Fitting an antibody to a helical site on an EexN family lipoprotein

A helical surface that mixes charged and nonpolar side chains poses two problems at once: a binder must cover the nonpolar patches while leaving each nearby charge with a partner or with water. The site considered here, on an EexN family lipoprotein from Enterobacteriaceae, was of this kind, and the binder was an antibody Fv. All structures, gains, losses and ties described below were computed, not measured.

Target sequence: MRNSKIVFLFSMVFLVAGCKEETKSVDWWTNHPKEAVDKYKECKKSGSDSENCKNVKRAGLIISDTYPPMNEIYKQEAKELDKKLGTIK

Starting design: VH: EVQLVQSGAEVKKPGESLKISCKGSGYLISLATIGWVRQMPGKGLEWMGMIFLFFSETYYSEKFKVQVTISADKSISTAYLQWSSLKASDTAMYYCAREKFLRIGVYAYWGQGTLVTVSS VL: DIVMTQTPLSLSVTPGQPASISCRSSQSVLNPQGKNMLHWYLQKPGQSPQLLIYEASNRASGVPDRFSGSGSGTDFTLKISRVEAEDVGVYYCMQGLNFVYTFGQGTKVEIK

Structure prediction before any mutation:
Amino acid sequence: MRNSKIVFLFSMVFLVAGCKEETKSVDWWTNHPKEAVDKYKECKKSGSDSENCKNVKRAGLIISDTYPPMNEIYKQEAKELDKKLGTIK
Amino acid sequence: EVQLVQSGAEVKKPGESLKISCKGSGYLISLATIGWVRQMPGKGLEWMGMIFLFFSETYYSEKFKVQVTISADKSISTAYLQWSSLKASDTAMYYCAREKFLRIGVYAYWGQGTLVTVSS
Amino acid sequence: DIVMTQTPLSLSVTPGQPASISCRSSQSVLNPQGKNMLHWYLQKPGQSPQLLIYEASNRASGVPDRFSGSGSGTDFTLKISRVEAEDVGVYYCMQGLNFVYTFGQGTKVEIK
């Protein structure tokens, strides 16, 4: 009983502490392309509307013509959507 | 190839609503940003705003952000420019433009223009 | 919004002579990747605008090499080494930085 309450309280504190992250600007993500790719993938998987996720999507478009990992992500996603909508084969 | 085809000319009265369209096609249209540009008779080009089709996010010139609404229907690759209440001063040619592939801010492709005439 | 100022606003040129158009921005248009987000367009009479120069100095596809762009930061120039009859129209600079864009006033080029 007491051990279960301690474990539950520890888990609750850990989850709360792990959910908060520092918000970074569009300019920050633009200047940190490796981190931007990782964050974009996380945002896509989670479906998050956090400020970081909004900012990293904008930064991804800015860097996509000069940073191949982001370029390939957007190209692939756009091709899949265009095929689904019948605008390309 | 990349094409932008705009809806036809409009003759309207002050106070009426209007929604004009820009249908895009071509390579990776879903990744495109579509901008709207106004040209009043005998005047220069004015950037009004744009929409990122992929994210459905809009950005506006400070001048136009309360005057018009920019929207899109991604399922038909179409962007819209919309007024809730037209004024005579909205008489102008309206162009849509698409950016050069993955070159945000570089308008390489332009629609044919939609002439909007607002008069009593 | 960034203000773009073109000079001159009108230019009358003898065929075969050079022309030069200046564009100044109210703040730097250099992006974090070191690209000058300054573009030049030509609108020929009765036509939609067309891209001439992008990112200060790159000619768009199909643009003759008599057109060149230069400059950095806040000061930019479009040069036409020998003006031809088909070059008549209105030339616009545009800044494409940070998702809110601005055109210059335009420079009308005519043949005299």

Numbering is sequential along each chain and follows no antibody scheme. Antibody residues are marked heavy or light, and the others belong to the target. At the start, the first heavy loop gripped target Asp82, the second lay against Lys57, Arg58 and Leu61, and the third formed a salt bridge with Asp65. Each candidate was made from the running best and replaced it only if it ranked higher.

The first candidate changed heavy Ser30 to Asn and was a predicted setback. The serine had touched Leu81 and hydrogen-bonded to Asp82 through both backbone and side chain. No reliable pose emerged, but the longer amide may have been unable to reproduce the hydroxyl's bond.

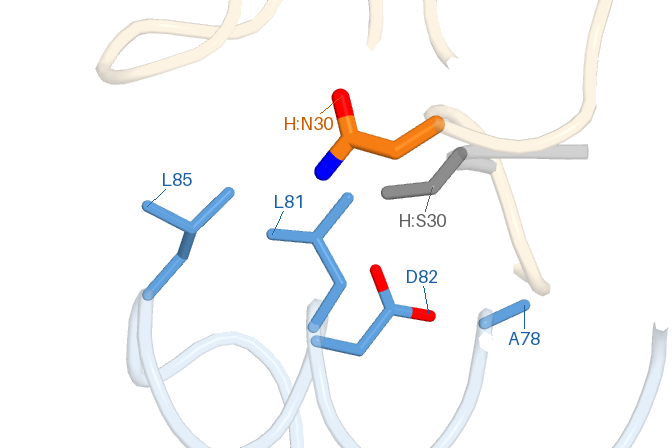
Heavy Ser30 to Asn near target Leu81 and Asp82, with the old side chain gray, the new one orange and target residues blue. The close-ups each come from a single predicted structure, whose polar contacts are dashed; the text goes by what most predictions agree on, which may be fewer bonds.

With heavy Ser30 to Thr and heavy Phe54 to Leu, the design matched the running best in predicted binding. Threonine kept a hydrogen bond to Asp82 and added one to the backbone of Ala78, while leucine lay against Glu77 as the ring had. Both substitutions apparently preserved the chemistry that mattered.

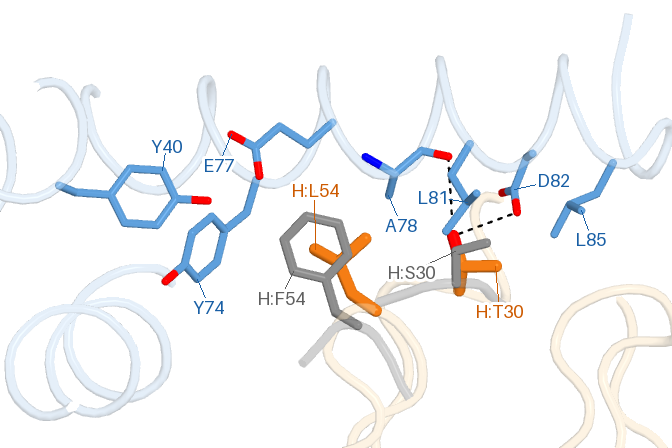
Heavy Ser30 to Thr and Phe54 to Leu near target Glu77, Ala78 and Asp82.

Carrying heavy Leu28 to Asn and heavy Ile29 to Lys, the modelled complex appeared less stable than the running best. The leucine had covered Lys75, Ala78 and Lys79, the isoleucine had met Thr87, and both backbones had bonded to Asp82. The new arrangement was uncertain, though polar replacements plausibly weakened that nonpolar packing.

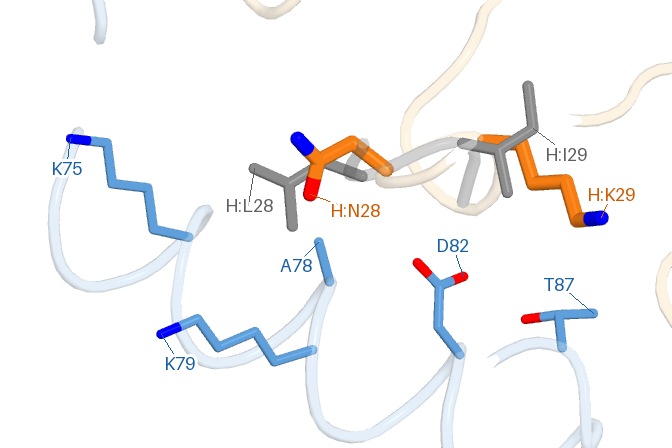
Heavy Leu28 to Asn and Ile29 to Lys near target Lys75, Lys79, Asp82 and Thr87.

Consider heavy Tyr59 to Phe with light Lys35 to Asn, which left predicted binding about the same. The ring stayed against Arg58 without its hydrogen bond, and the light residue gave up a glancing contact with Thr66. Neither lost interaction seemed to have contributed much.

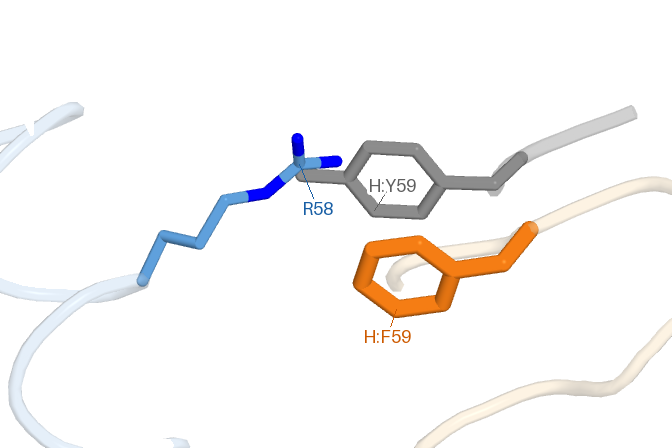
Heavy Tyr59 to Phe beside target Arg58.

For heavy Leu102 to Gln, the prediction was a setback. The leucine had only grazed Ser64, Asp65 and Asn71, and glutamine could not be placed reliably. Such sparse contacts did not explain the loss.

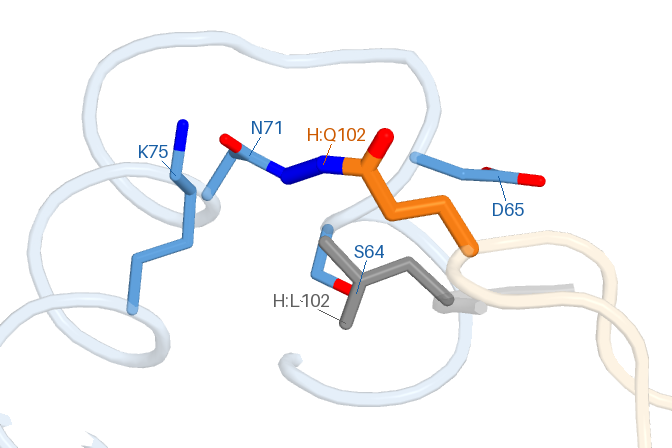
Heavy Leu102 to Gln near target Ser64, Asp65 and Asn71.

The pairing of light Gln33 to Gly and light Phe99 to Trp was computed to underperform the running best. The glutamine had brushed Thr30, Ile62, Ile63 and Thr66, and the phenylalanine had rested on Arg58 and Ile62. Without a dependable structure, a loosened loop and an oversized ring both remained possible causes.

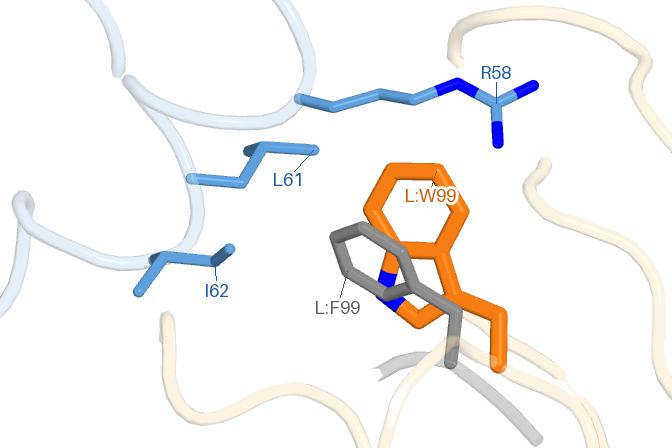
Light Phe99 to Trp near target Arg58, Leu61 and Ile62.

With heavy Leu102 to Phe and heavy Arg103 to Lys, the modelled complex appeared more stable, and both substitutions were carried forward. Where leucine had scarcely reached the target, phenylalanine pressed against Ser64, Asp65, Asn71, Tyr74 and Lys75. Lysine kept the salt bridge to Asp65 and also packed against it. The broader reach of the ring was a likely reason, although the two changes were not separated.

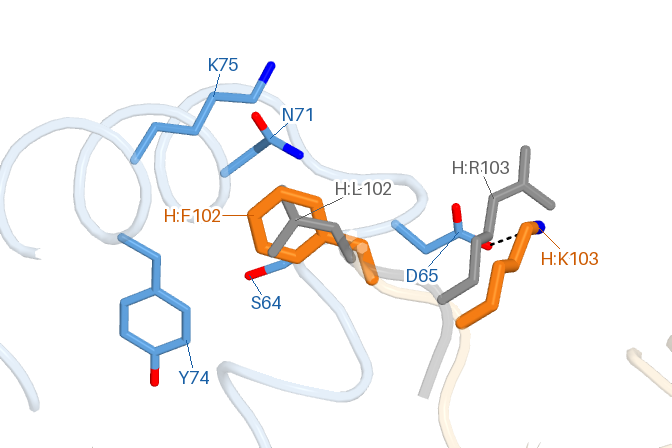
Heavy Leu102 to Phe and Arg103 to Lys near target Ser64, Asp65, Asn71, Tyr74 and Lys75.

Next came heavy Phe102 to Asp with light Lys35 to Tyr, which hurt predicted binding severely. The ring's packing was removed, as was a salt bridge that light Lys35 made to Asp65 in the running best. No trustworthy pose resulted, but adding a negative charge near Asp65 while withdrawing a positive one probably compounded the damage.

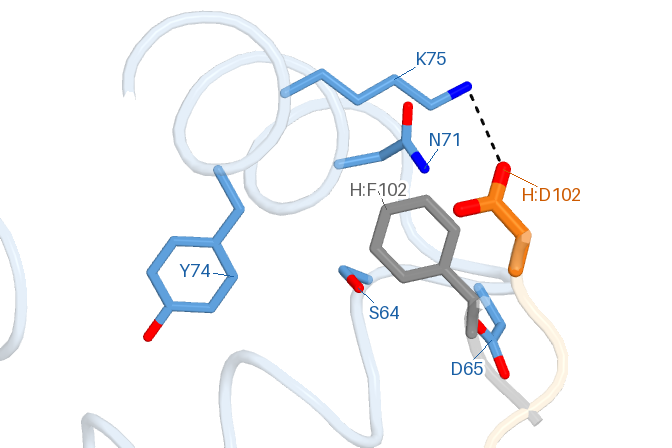
Heavy Phe102 to Asp near target Ser64, Asp65 and Lys75.

Heavy Phe102 to Asn, made alone, amounted to a predicted setback. Asparagine hydrogen-bonded to Ser64 and still touched Asp65, but no longer reached Asn71, Tyr74 or Lys75. New hydrogen bonds apparently could not repay the loss of a broad packing surface.

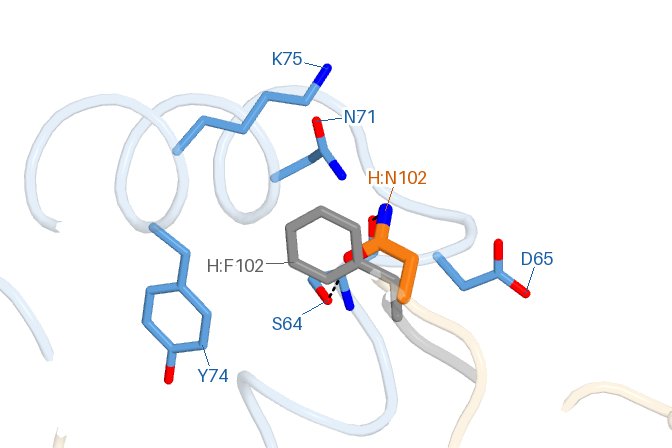
Heavy Phe102 to Asn near target Ser64, Asn71 and Tyr74.

A candidate with heavy Ser30 to Thr and heavy Ser56 to Asp stood level with the running best in the predictions. Threonine kept both bonds to Asp82 and the contact with Leu81, again suggesting that either small hydroxyl residue would serve. Heavy position 56 had no lasting contact before or after.

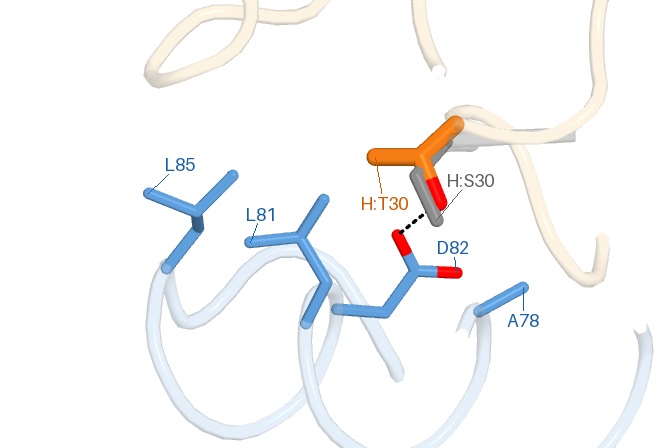
Heavy Ser30 to Thr near target Leu81 and Asp82.

Carrying heavy Ile29 to Asn and heavy Ser30 to Met, the complex was predicted to be less stable. Asparagine lost the Thr87 contact and only skimmed Asp82, while methionine lay against Leu81 and Asp82 without bonding. The hydrogen bonds from both positions to Asp82 were gone, which probably accounted for the decline.

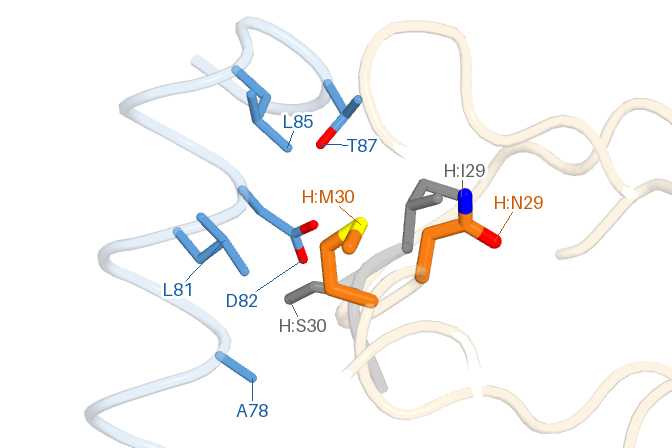
Heavy Ile29 to Asn and Ser30 to Met near target Leu81, Asp82 and Thr87.

Take heavy Ser30 to Asp with heavy Tyr59 to Ala, which weakened predicted binding. One substitution put an acid where a hydroxyl had bonded to Asp82, and the other removed the ring and hydrogen bond at Arg58. The geometry was unresolved, so repulsion, lost contact or both could have been responsible.

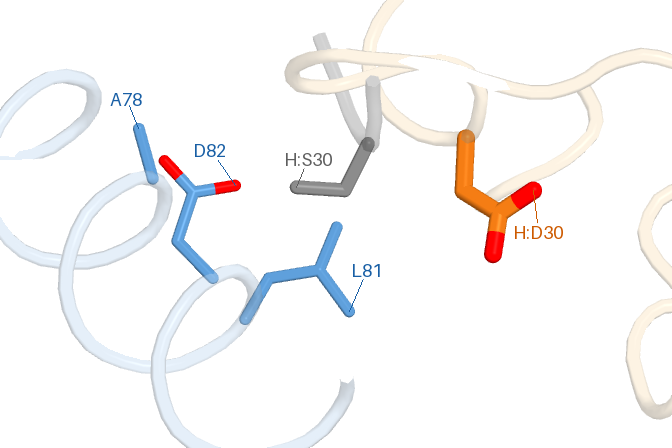
Heavy Ser30 to Asp near target Ala78, Leu81 and Asp82.

For light Lys35 to Gln with light Phe99 to His, the computed result was a setback. Neutral glutamine could not keep the salt bridge to Asp65, and histidine offered a smaller, more polar ring to Arg58 and Ile62. Either might have mattered, but no firm pose distinguished them.

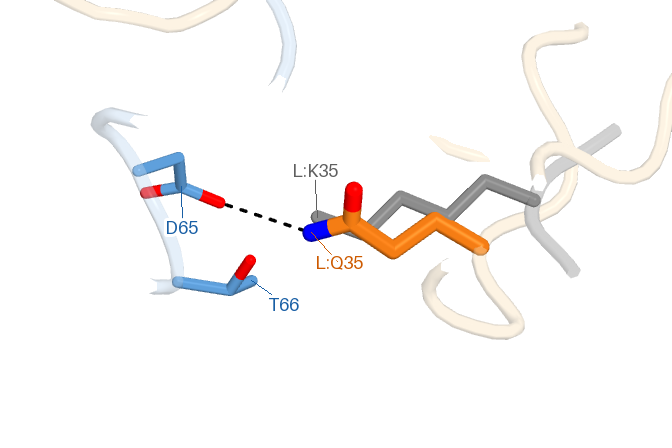
Light Lys35 to Gln near target Asp65 and Thr66.

Heavy Phe102 to Tyr fell far below the running best in predicted binding. The only addition was a hydroxyl on the ring that had fitted among Ser64, Asp65, Asn71, Tyr74 and Lys75. Tyrosine's placement was uncertain, but the site may have lacked either room or a bonding partner for that group.

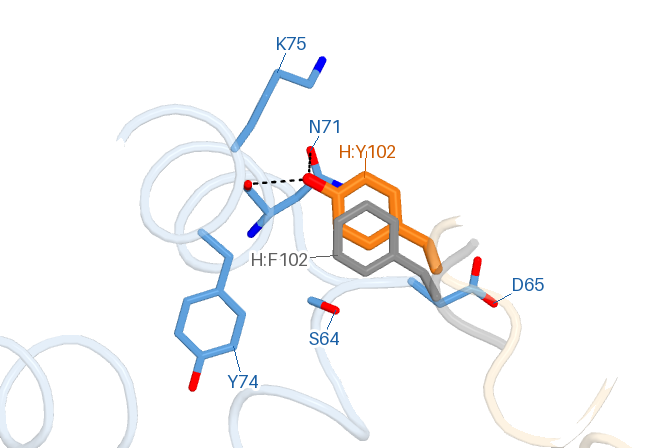
Heavy Phe102 to Tyr near target Ser64, Asp65, Asn71, Tyr74 and Lys75.

With light Gln33 to Leu, the modelled complex appeared more stable than the running best, and the substitution was retained. Glutamine had by then been touching Ile63 and hydrogen-bonding to Thr66, whereas leucine settled against target Thr30 and Ile62. Nonpolar cover here seemed to outweigh both that bond and a lost contact between heavy Phe102 and target Tyr74.

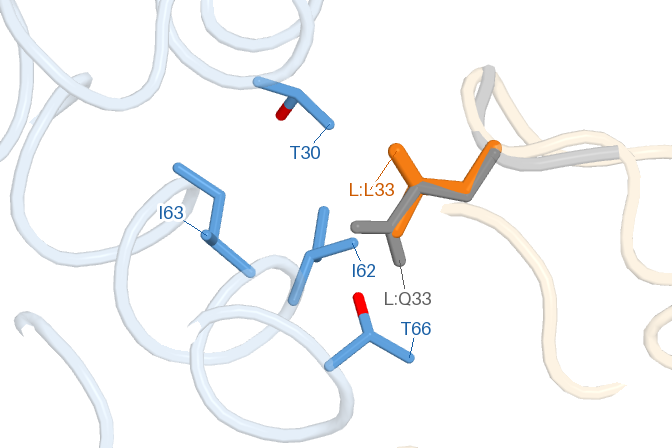
Light Gln33 to Leu near target Thr30, Ile62, Ile63 and Thr66.

Consider heavy Phe55 to Leu with heavy Tyr59 to Asp, which together helped predicted binding and were both kept. Leucine held the contact with Lys57 but gave up Tyr40 and Tyr74, and aspartate replaced packing and a hydrogen bond at Arg58 with a salt bridge. Nearby, heavy Phe52 gained contact with Arg58, and heavy Phe54 traded Leu81 for Tyr74. The charge pairing or the repacking could have explained the gain, since neither substitution was tested alone.

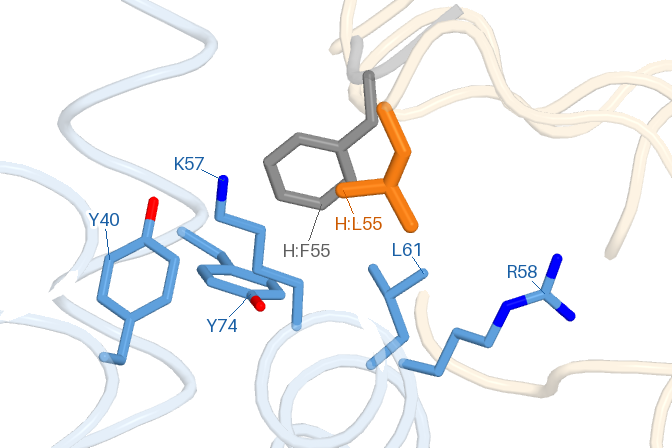
Heavy Phe55 to Leu near target Tyr40, Lys57, Arg58 and Tyr74.

Heavy Leu28 to Trp was a predicted setback. Leucine had lain against Lys75 and Lys79, while tryptophan kept only Lys75 and made a backbone hydrogen bond to Asp82. Heavy Tyr27 also lost Lys79, and heavy Ile104 shifted from Leu61 to Ile62, suggesting that the bulky ring disturbed the wider fit.

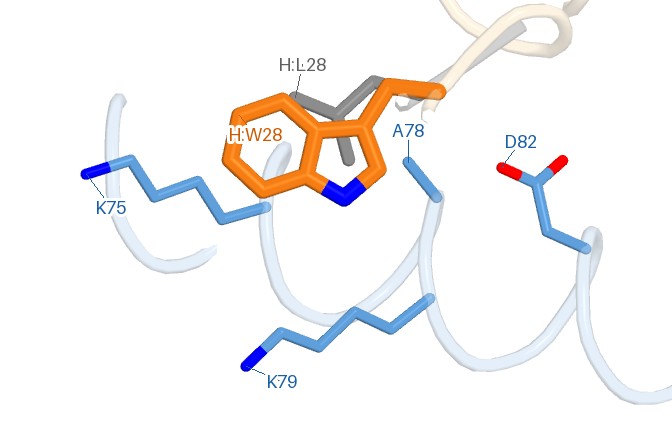
Heavy Leu28 to Trp near target Lys75, Lys79 and Asp82.

The pairing of heavy Leu28 to Lys and heavy Phe102 to Leu was computed to underperform the running best. The new lysine touched Ala78 instead of Lys75 and Lys79, perhaps repelled by their like charges. Leucine at heavy position 102 kept Ser64 and met Tyr74, but lost Asn71 and Lys75. Either change could have caused the decline.

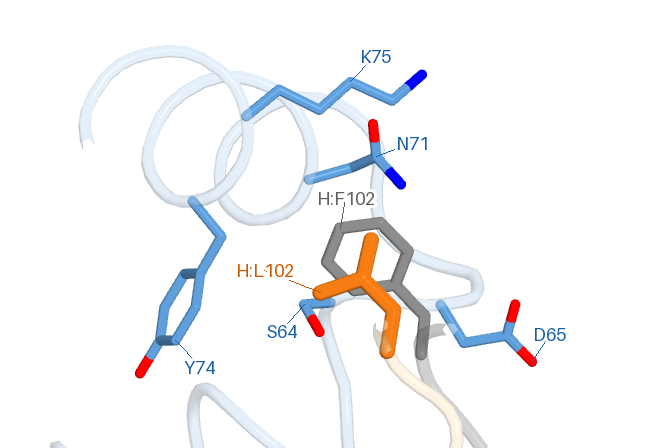
Heavy Phe102 to Leu near target Ser64, Asn71, Tyr74 and Lys75.

The best design overall carried heavy Phe55 to Leu, Tyr59 to Asp, Leu102 to Phe and Arg103 to Lys, together with light Gln33 to Leu. It ranked far above the start, and its interface was predicted with confidence.

Final design: VH: EVQLVQSGAEVKKPGESLKISCKGSGYLISLATIGWVRQMPGKGLEWMGMIFLFLSETDYSEKFKVQVTISADKSISTAYLQWSSLKASDTAMYYCAREKFFKIGVYAYWGQGTLVTVSS VL: DIVMTQTPLSLSVTPGQPASISCRSSQSVLNPLGKNMLHWYLQKPGQSPQLLIYEASNRASGVPDRFSGSGSGTDFTLKISRVEAEDVGVYYCMQGLNFVYTFGQGTKVEIK

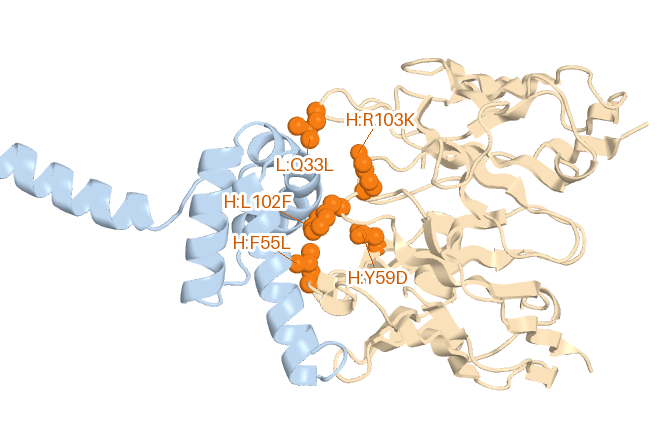
The whole final complex, with the target pale blue, the binder pale orange and the side chains that differ from the start as orange spheres.

In the first heavy loop, the predictions favored moderately sized nonpolar residues at positions 28 and 29, and serine or threonine at position 30 to bond to target Asp82. They favored phenylalanine at heavy position 102, against Ser64, Asn71 and Lys75, and leucine at light position 33, beside target Thr30. The best design also kept light Phe99 on Arg58 and Ile62 and covered Leu61 with heavy Leu31, Phe52 and Ile104. It met Asp65 with a positive charge from heavy Lys103, and Arg58 with negative charges from heavy Glu57 and Asp59.

The predictions disfavored polar groups at heavy position 102, even a single added hydroxyl, as well as tryptophan at heavy 28 and asparagine at heavy 30. Paired substitutions gave less certain warnings against polar residues at heavy 28 and 29, replacing light Phe99, removing light Lys35 once it paired with Asp65, and placing like charges beside Asp65, Asp82 or the target's lysines.